The target is a Uma2 family endonuclease from Acidobacteriaceae, or possibly one domain of it. The binding site centres on a β-strand and the loops and short helical stretch around it. The binder is a nanobody, numbered sequentially rather than by an antibody scheme.

Target sequence: MFPEDRIQVSDTRYRVADICVVKRSTPLETIIRTPPLLCIEILSPEDRMSRTQEKVDDYIQMGVQAVWVIDPRRRRAYVADRSVTLQPAEDVLTLEGTEIRVPVAEIFSELDEMDALG

Starting nanobody: QVQLVESGGGLVQAGGSLRLSCAASRRLENLYLMAWFRQAPGKEREFVAKIDWSDGSTTYGDSVKGRFTISRDNAEYLVYLQMDSLKPEDTAVYYCAAITPVPFGDYWILYAYWGQGTQVTVSS

Backbone model:
């Protein structure tokens, strides 16, 4: 069991992910204390994979089921969970035990649209 | 899209005070909480304070407890950090953050919004 002050989304002293996914059944008032199912990090140009791996390890240690890392510059995606370190993603990102499926190409299409709009 | 803008940073002598402000560029629907973090050169980002938007409850990092006070203006989506009894070790870039939940099917998607930061320098 992780201490409440170590939950990544809302109360962590160390890390806040760009996007987190939790089950909808989680009461909104307790979301802070619930480890996310998934954390998604979108890399900036200054980010390095070694520092990114440290973030990923912290999330997994906190109880996050999986971490997705999105690199817009290289147009690559990576996946980690409690069994494996970051590895290149396949064509579709999935989360075991859920219906979550995100084609990698769609992620970059959406990022391209956001850049074009502003 | 939402932008957070920090202000109020600057140079101050040890023992002095500063008040930081953070404003959202537009109304934040379903705002869950707002928080302050800080990062000194060569160190990892450190939690400073948070305020739960539903009931106004506050939490502080151990290194600032009793010296810093977080507060809000609900109507204007503003959060403040009053920093008293400042020490040289409080020197850092201070970042504002906001967390908003969005429902999506059987899931909540939690978005974190960050400001660009404001420098606070405390001289001895």
């Amino acid at each position: 069991m992780f201490p409440e002050d170590r939950i990544q989304v809302s109360d962590t002293r160390y890390r806040v992910a760009d996007i987190c996914v939790v089950k909808r059944s989680t009461p909104l008032e307790t979301i802070i204390r619930t480890p996310p199912l998934l954390c998604i990090e979108i890399l900036s140009p200054e980010d390095r994979m070694s520092r990114t791996q440290e973030k990923v390890d912290d999330y997994i240690q906190m109880g996050v089921q999986a971490v997705w890392v999105i690199d817009p510059r290289r147009r690559r995606a990576y996946v980690a969970d409690r069994s494996v370190t970051l590895q290149p993603a396949e064509d579709v990102l999935t989360l075991e035990g859920t219906e979550i499926r995100v084609p990698v190409a769609e992620i970059f299409s959406e990022l391209d649209e956001m850049d074009a709009l502003g | 899209q939402v932008q957070l803008v920090e202000s109020g940073g600057g140079l101050v002598q040890a023992g002095g005070s500063l008040r930081l402000s953070c404003a959202a560029s537009r109304r934040l629907e379903n705002l869950y909480l707002m928080a302050w973090f800080r990062q000194a050169p060569g160190k990892e980002r450190e939690f400073v304070a948070k305020i739960d938007w539903s009931d106004g409850s506050t939490t502080y990092g151990d290194s600032v407890k009793g010296r810093f006070t977080i507060s809000r203006d609900n109507a204007e989506y503003l959060v403040y950090l009053q920093m008293d009894s400042l020490k040289p070790e409080d020197t850092a870039v201070y970042y504002c953050a906001a967390i908003t939940p969005v429902p999506f099917g059987d899931y909540w998607i939690l978005y974190a919004y960050w400001g660009q930061g404001t420098q606070v320098t405390v001289s001895s």

The structures and binding effects described here, however plausible, are computed rather than measured.

In the binder's CDR3 loop, Leu110 packs against target Cys20 and Ile31, Tyr111 rests on target Ile19, and Ala112 makes a backbone hydrogen bond with target Asp18. Does Leu110Asn/Tyr111Lys/Ala112Thr compromise recognition? Yes, predicted binding weakens. The mutant has no reliable pose, perhaps because polar side chains now face hydrophobic partners.

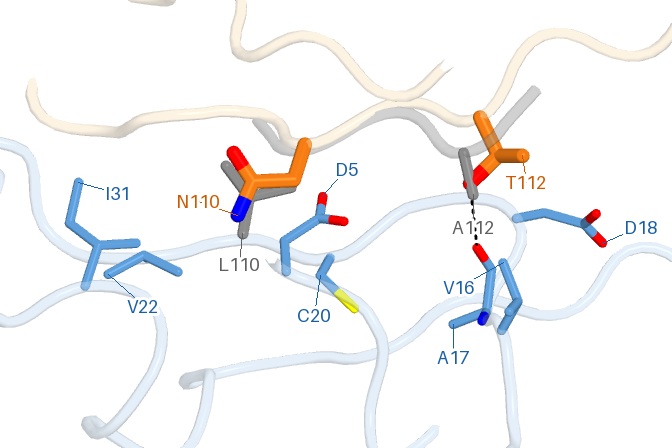
Leu110Asn and Ala112Thr near target Asp18, Cys20 and Ile31, with old side chains gray, new ones orange and target residues blue. The close-ups each come from a single predicted structure, whose polar contacts are dashed; some don't hold up in repeat predictions, and the text doesn't count them.

Binder Pro103 and Asp106 touch target Arg24, while Tyr107 lies among target Val21, Val22, Leu37, Thr98 and Ile100. Is Pro103Trp/Asp106Glu/Tyr107Lys worth synthesizing for tighter binding? No, it is predicted to bind far worse. Its placement is uncertain, but a charged lysine probably suits that largely nonpolar pocket poorly.

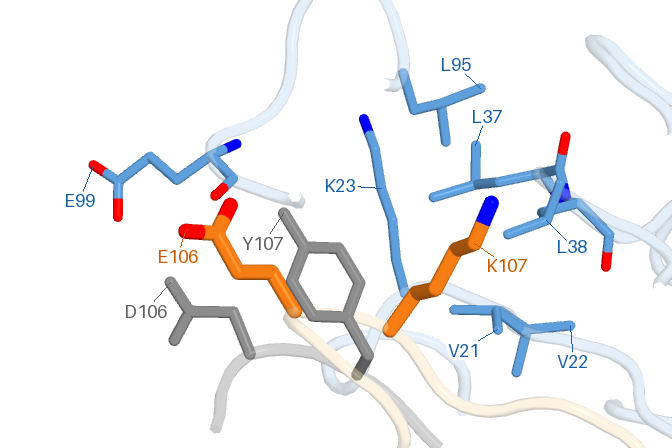
Tyr107Lys and Asp106Glu, laid onto the earlier pose, near target Val21, Lys23 and Leu37.

Binder Tyr32, in CDR1, hydrogen-bonds to the backbone of target Leu28 and Ile32, Phe104 grazes target Arg24, and Tyr107 fills its pocket. Does Tyr32His/Phe104Gly/Tyr107Asn improve binding, or is it a liability? It is a predicted liability. No clear pose emerges, and three smaller side chains may leave too little surface to bury.

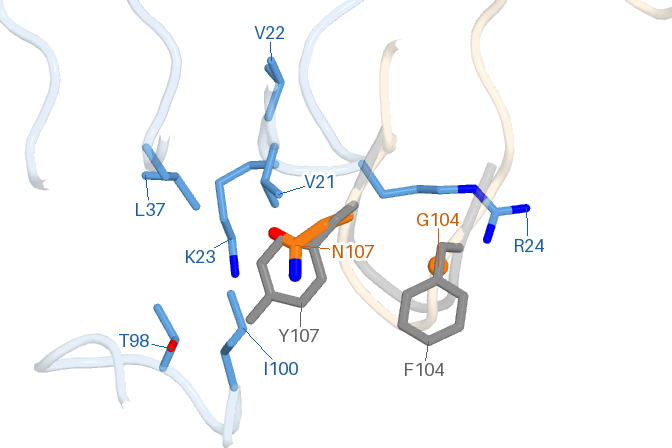
Tyr107Asn and Phe104Gly near target Val21, Arg24 and Leu37.

Binder Asp55 has no lasting target contact, Pro101 touches target Leu28, and Ile109 touches target Val21. Asp55Ser/Pro101Ala/Ile109Tyr: keep or toss? Keep; predicted binding improves greatly, making this the best design so far. The pose shifts, with Tyr109 still on Val21 and neither Ser55 nor Ala101 in steady contact. Removing proline might let the loop settle differently, but the contacts do not explain the gain.

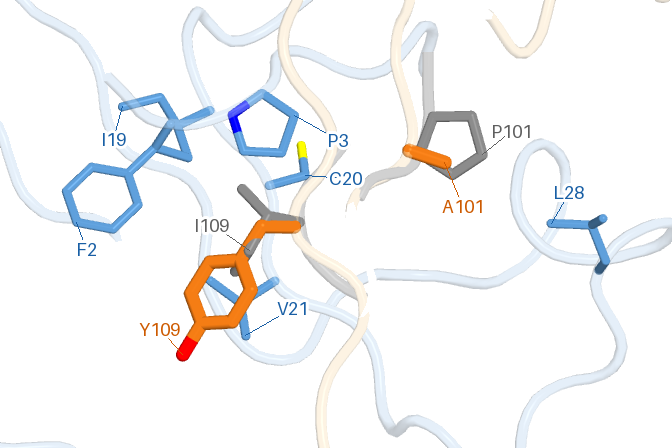
Ile109Tyr and Pro101Ala near target Ile19, Val21 and Leu28.

Binder Ile99 skims target Arg6 and Ile32, Trp108 packs against target Arg24, Leu28 and Ile31, and Leu110 covers target Cys20 and Ile31. Where does Ile99Tyr/Trp108Asn/Leu110Arg land relative to the best design so far? Far below it in predicted binding. Asn108 and Arg110 keep their backbone bonds to the target strand, but neither touches Ile31, and Asn108 also loses Leu28. Backbone pairing apparently needs hydrophobic packing beside it.

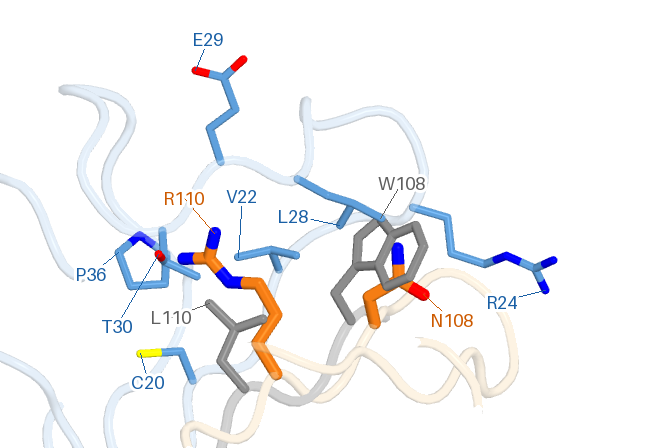
Trp108Asn and Leu110Arg near target Cys20, Val22, Arg24 and Leu28.

Binder Pro103 touches target Arg24, Leu110 covers target Cys20, and Tyr107 now hydrogen-bonds to target Glu99 from its pocket. Does Pro103Phe/Tyr107Asn/Leu110Ile compromise recognition? Yes, severely, according to the prediction. The mutant finds no dependable pose, possibly because asparagine cannot fill the space the ring leaves.

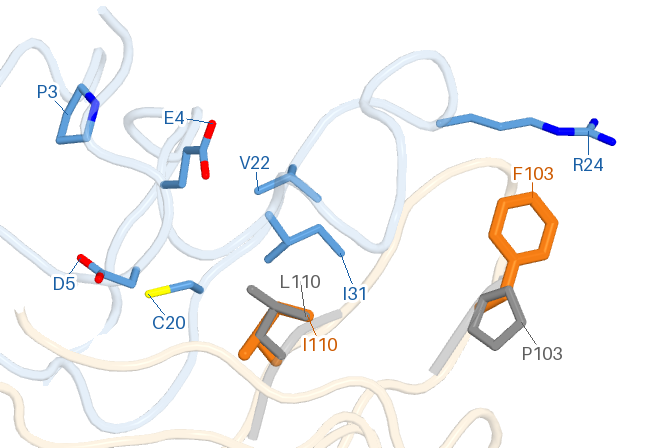
Leu110Ile and Pro103Phe near target Cys20, Arg24 and Ile31.

Binder Val102 makes no steady contact, while Tyr109 and Tyr111 lie on target Val21 and Ile19. Is Val102Arg/Tyr109Ile/Tyr111Gln worth making? Probably not; predicted binding is about unchanged, so it is set aside. Ile109 keeps the Val21 contact, but Gln111 only brushes the strand. A new salt bridge between binder Glu44 and target Arg13 may compensate.

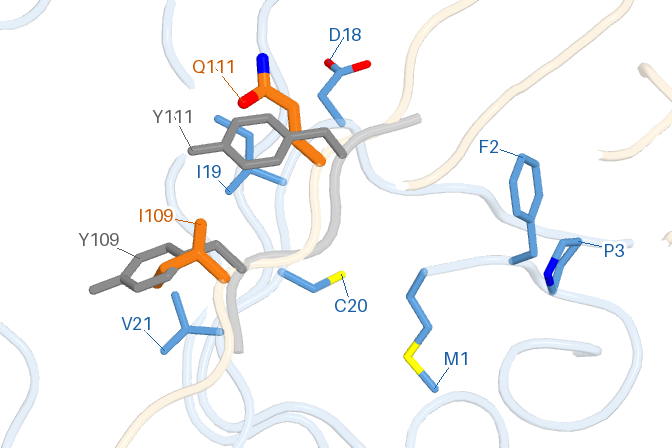
Tyr109Ile and Tyr111Gln near target Asp18, Ile19 and Val21.

Binder Leu33 packs against target Ile32, Thr100 has no steady partner, and Tyr109 touches target Val21. Is Leu33Ala/Thr100Pro/Tyr109Ile an improvement or a liability? A liability, by prediction. Ala33 no longer reaches Ile32, and in the shifted pose binder Tyr32 and Leu110 lose target Leu28 and Ile31, respectively. A looser hold on this hydrophobic patch is a likely cause.

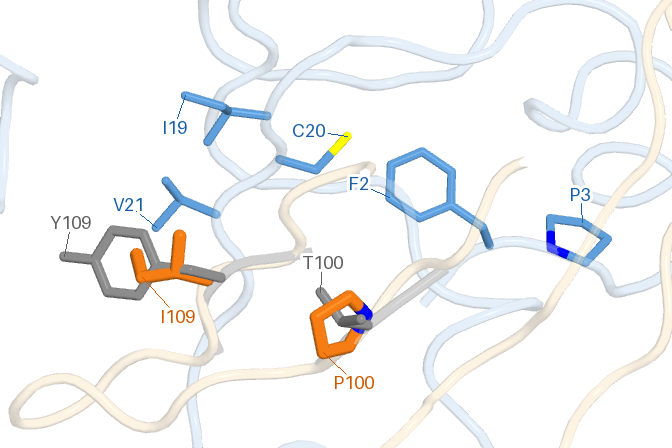
Tyr109Ile and Thr100Pro near target Ile19, Cys20 and Val21.

Binder Tyr107 occupies its pocket, Trp108 spans target Arg24, Leu28 and Ile31, and Ala112 grazes target Asp18. Tyr107Arg/Trp108Arg/Ala112Glu: keep or toss? Toss; computed binding is far worse. No pose is trustworthy, but the mutant plausibly puts charges on nonpolar surfaces and an acid beside Asp18.

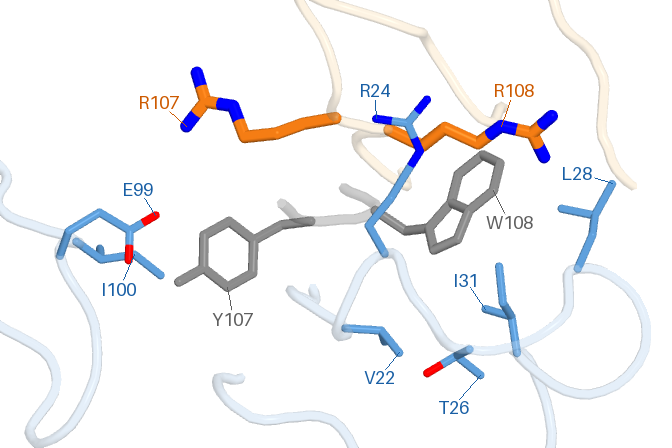
Tyr107Arg and Trp108Arg, laid onto the earlier pose, near target Arg24, Leu28 and Ile100.

Binder Gly105 hydrogen-bonds through its backbone to target Arg24, while Leu110 and Tyr111 cover target Cys20 and Ile19. Where does Gly105Tyr/Leu110Trp/Tyr111Met land? Far below the best design so far, as modelled. With no settled pose the reason is unclear, though large rings at 105 and 110 may crowd the interface.

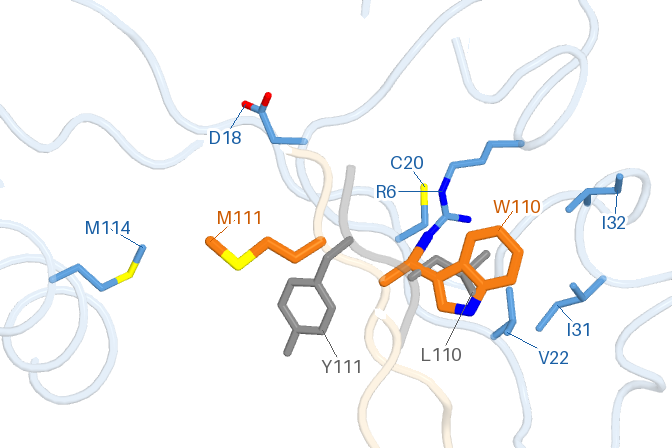
Leu110Trp and Tyr111Met near target Asp18, Cys20 and Ile31.

Binder Tyr107 bonds to target Glu99, and Tyr109 and Tyr111 pack along target Val21 and Ile19. Does Tyr107Leu/Tyr109His/Tyr111Leu compromise recognition? Yes, predicted binding falls sharply. His109 still touches Val21, but Leu107 loses target Leu37 and Glu99, and Leu111 hardly meets Ile19. Hydrophobicity alone seems insufficient without tyrosine's reach and hydroxyl.

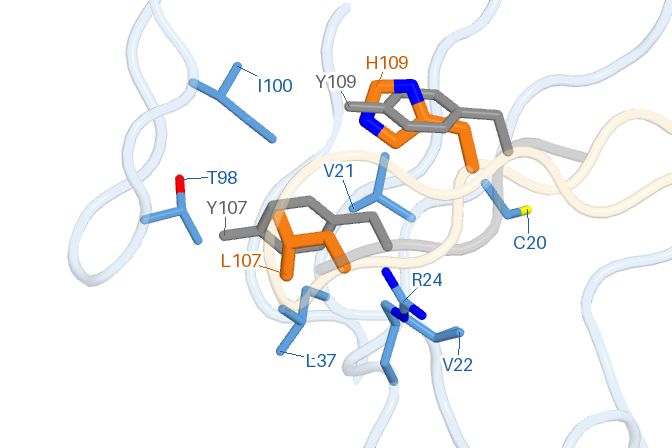
Tyr107Leu and Tyr109His near target Val21, Leu37 and Ile100.

Binder Lys50 lacks a steady contact, Phe104 brushes target Arg24, and Asp106 pairs with that residue's backbone while sitting near the like-charged target Glu99. Is Lys50Thr/Phe104Leu/Asp106Gln worth synthesizing? No, it is expected to bind worse. Gln106 keeps the pairing and removes the repulsion, but the pose shifts and binder Trp108 loses a hydrogen bond to target Thr26, which may outweigh the relief.

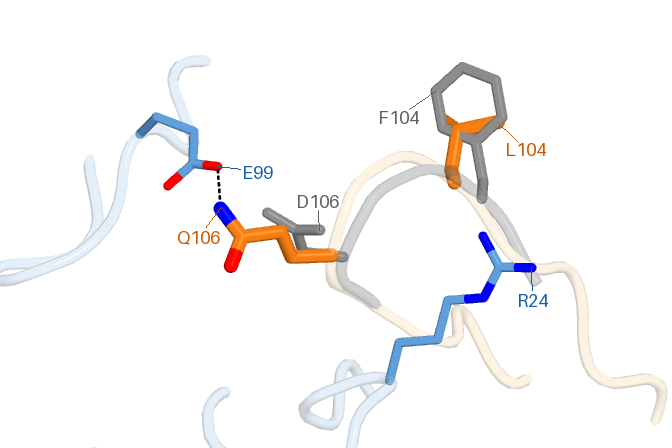
Asp106Gln and Phe104Leu near target Arg24 and Glu99.

Binder Ile99 lightly touches target Arg6 and Ile32, Tyr107 sits against target Leu37, and Leu110 against target Ile31. Does Ile99Ser/Tyr107Trp/Leu110Lys help or hurt? It is predicted to hurt badly. The mutant cannot be placed with confidence; a charge at 110 and a bulkier ring at 107 are both suspects.

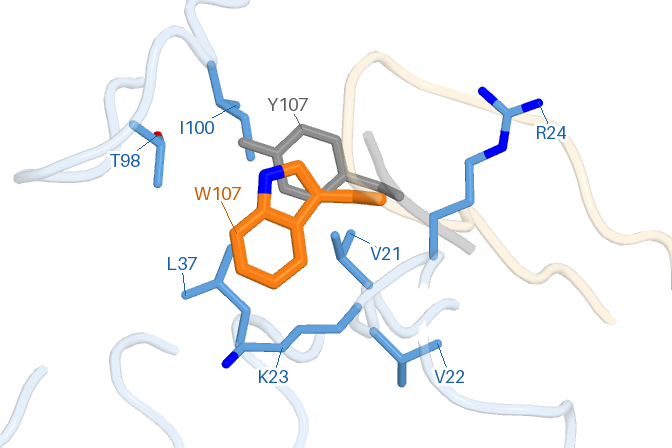
Tyr107Trp near target Val21, Leu37 and Ile100.

Binder Tyr32 bonds to the backbone of target Leu28, Tyr107 to target Glu99, and Tyr111 rests on target Ile19. Tyr32Phe/Tyr107Ser/Tyr111Trp: keep or toss? Toss; predicted binding drops steeply. The pose is unresolved, but serine would probably leave the pocket at 107 mostly empty.

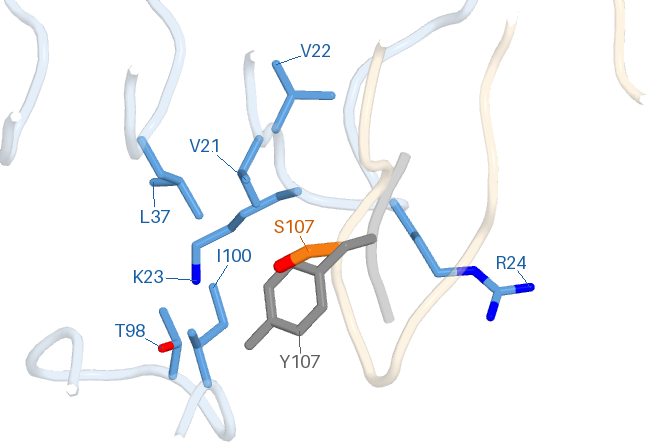
Tyr107Ser near target Val21, Leu37 and Ile100.

Binder Trp108 packs on target Ile31 and bonds to the backbone of target Arg24 and Thr26, Tyr109 touches target Val21, and Ala112 skims target Asp18. Where does Trp108Tyr/Tyr109Ile/Ala112Pro land? Below the best design so far in predicted binding. Pro112 gains packing on target Phe2 and Asp18, but Ile109 only grazes the strand, and Tyr108 loses Ile31 and both those bonds. Tryptophan's larger ring and its NH probably matter.

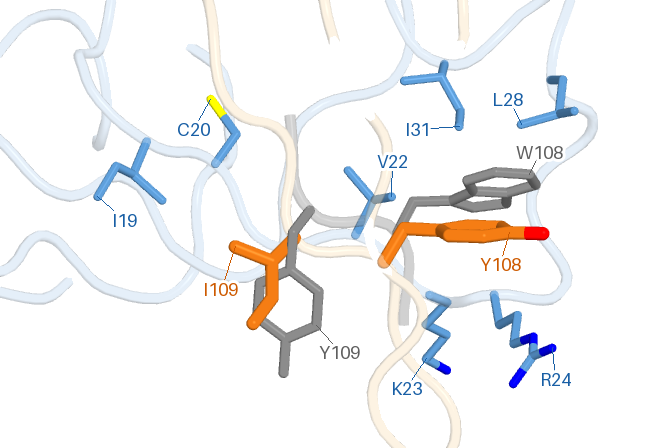
Trp108Tyr and Tyr109Ile near target Val22, Arg24, Leu28 and Ile31.

Binder Tyr32 packs and hydrogen-bonds at target Leu28, Phe104 grazes target Arg24, and Tyr109 touches target Val21. Does Tyr32Leu/Phe104Leu/Tyr109Ile compromise recognition? No, predicted recognition improves, and this becomes the best design so far. Leu32 packs against target Ile31 and Ile32, while positions 104 and 109 keep their partners. As the pose shifts, binder Asn30, Phe37 and Glu44 pick up target Leu28, Val16 and Arg51, respectively. Leucine's fit to the two isoleucines may help, although no mutant tests it alone.

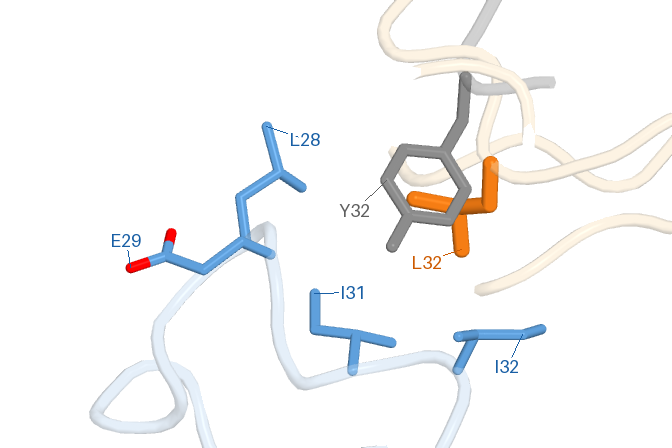
Tyr32Leu near target Leu28, Ile31 and Ile32.

Binder Ile99 now packs on target Arg6 and Val16, Tyr107 still bonds to target Glu99, and Tyr111 covers target Ile19. Is Ile99Lys/Tyr107Trp/Tyr111His worth making? No, its predicted binding is worse. Trp107 occupies the pocket without the Glu99 bond, while Lys99 and His111 make only glancing contacts. Any of these losses could contribute.

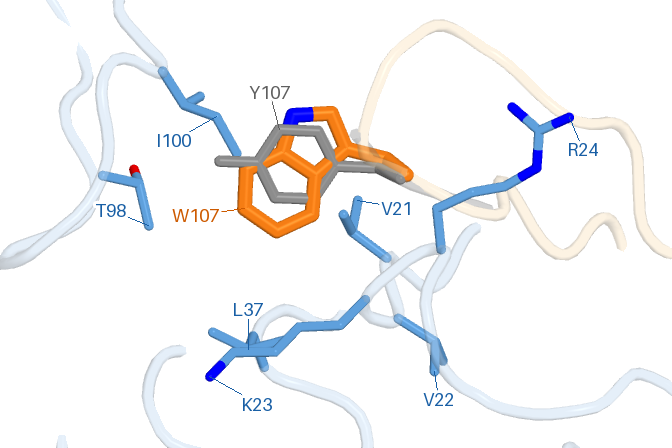
Tyr107Trp near target Val21, Lys23, Leu37 and Ile100.

Binder Leu32 touches target Ile31 and Ile32, Asp106 lies near target Glu99, and Leu110 packs on target Arg6, Cys20, Val22 and Ile31. Is Leu32Met/Asp106Asn/Leu110Ile an improvement or a liability? It is a predicted liability. Asn106 gains a hydrogen bond to Glu99, but Met32 loses Ile32, and Ile110 loses Arg6 and Val22. Side-chain shape seems to count even among similar hydrophobic residues.

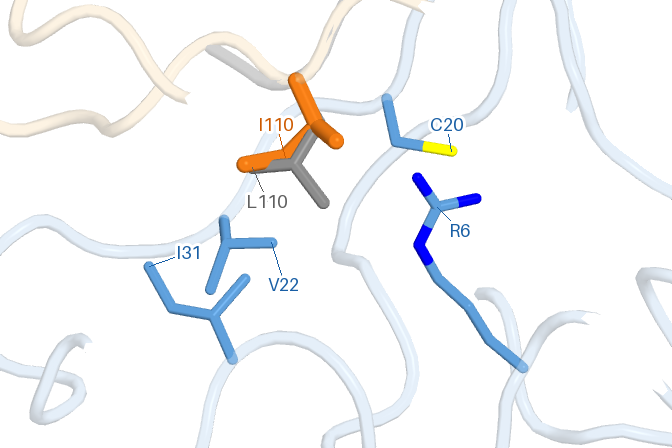
Leu110Ile near target Arg6, Cys20, Val22 and Ile31.

The best design overall carries Tyr32Leu/Asp55Ser/Pro101Ala/Phe104Leu, with position 109 back at its original isoleucine. It has a confidently modelled interface and is predicted to bind far better than the starting nanobody.

Final sequence: QVQLVESGGGLVQAGGSLRLSCAASRRLENLLLMAWFRQAPGKEREFVAKIDWSSGSTTYGDSVKGRFTISRDNAEYLVYLQMDSLKPEDTAVYYCAAITAVPLGDYWILYAYWGQGTQVTVSS

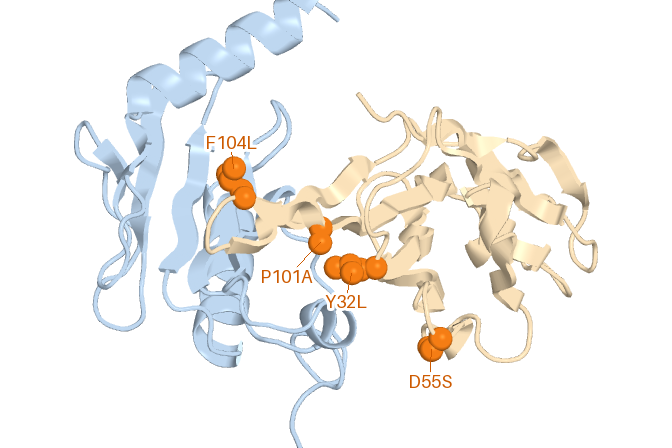
The final complex, with the target pale blue, the binder pale orange and side chains that differ from the start as orange spheres.

The predictions favor a CDR3 that runs along the target strand, with binder residues 106, 108, 110 and 112 pairing backbone to backbone with target Arg24, Val22, Cys20 and Asp18. Three binder side chains appear to carry this interface: Tyr107, filling the pocket of target Val21, Leu37 and Ile100 and bonding to Glu99; Trp108, spanning target Arg24, Leu28 and Ile31; and Leu110, over target Cys20 and Ile31. Every mutant altering any of them is predicted to bind worse, though always with other substitutions present.

Around that core, the models favor leucines at binder 32 and 33 against target Ile32, while binder 109 accepts isoleucine or tyrosine against target Val21. They argue against charged or small polar side chains at 107, 108 and 110, against even close substitutes there, and against gaining a polar contact at the expense of hydrophobic packing.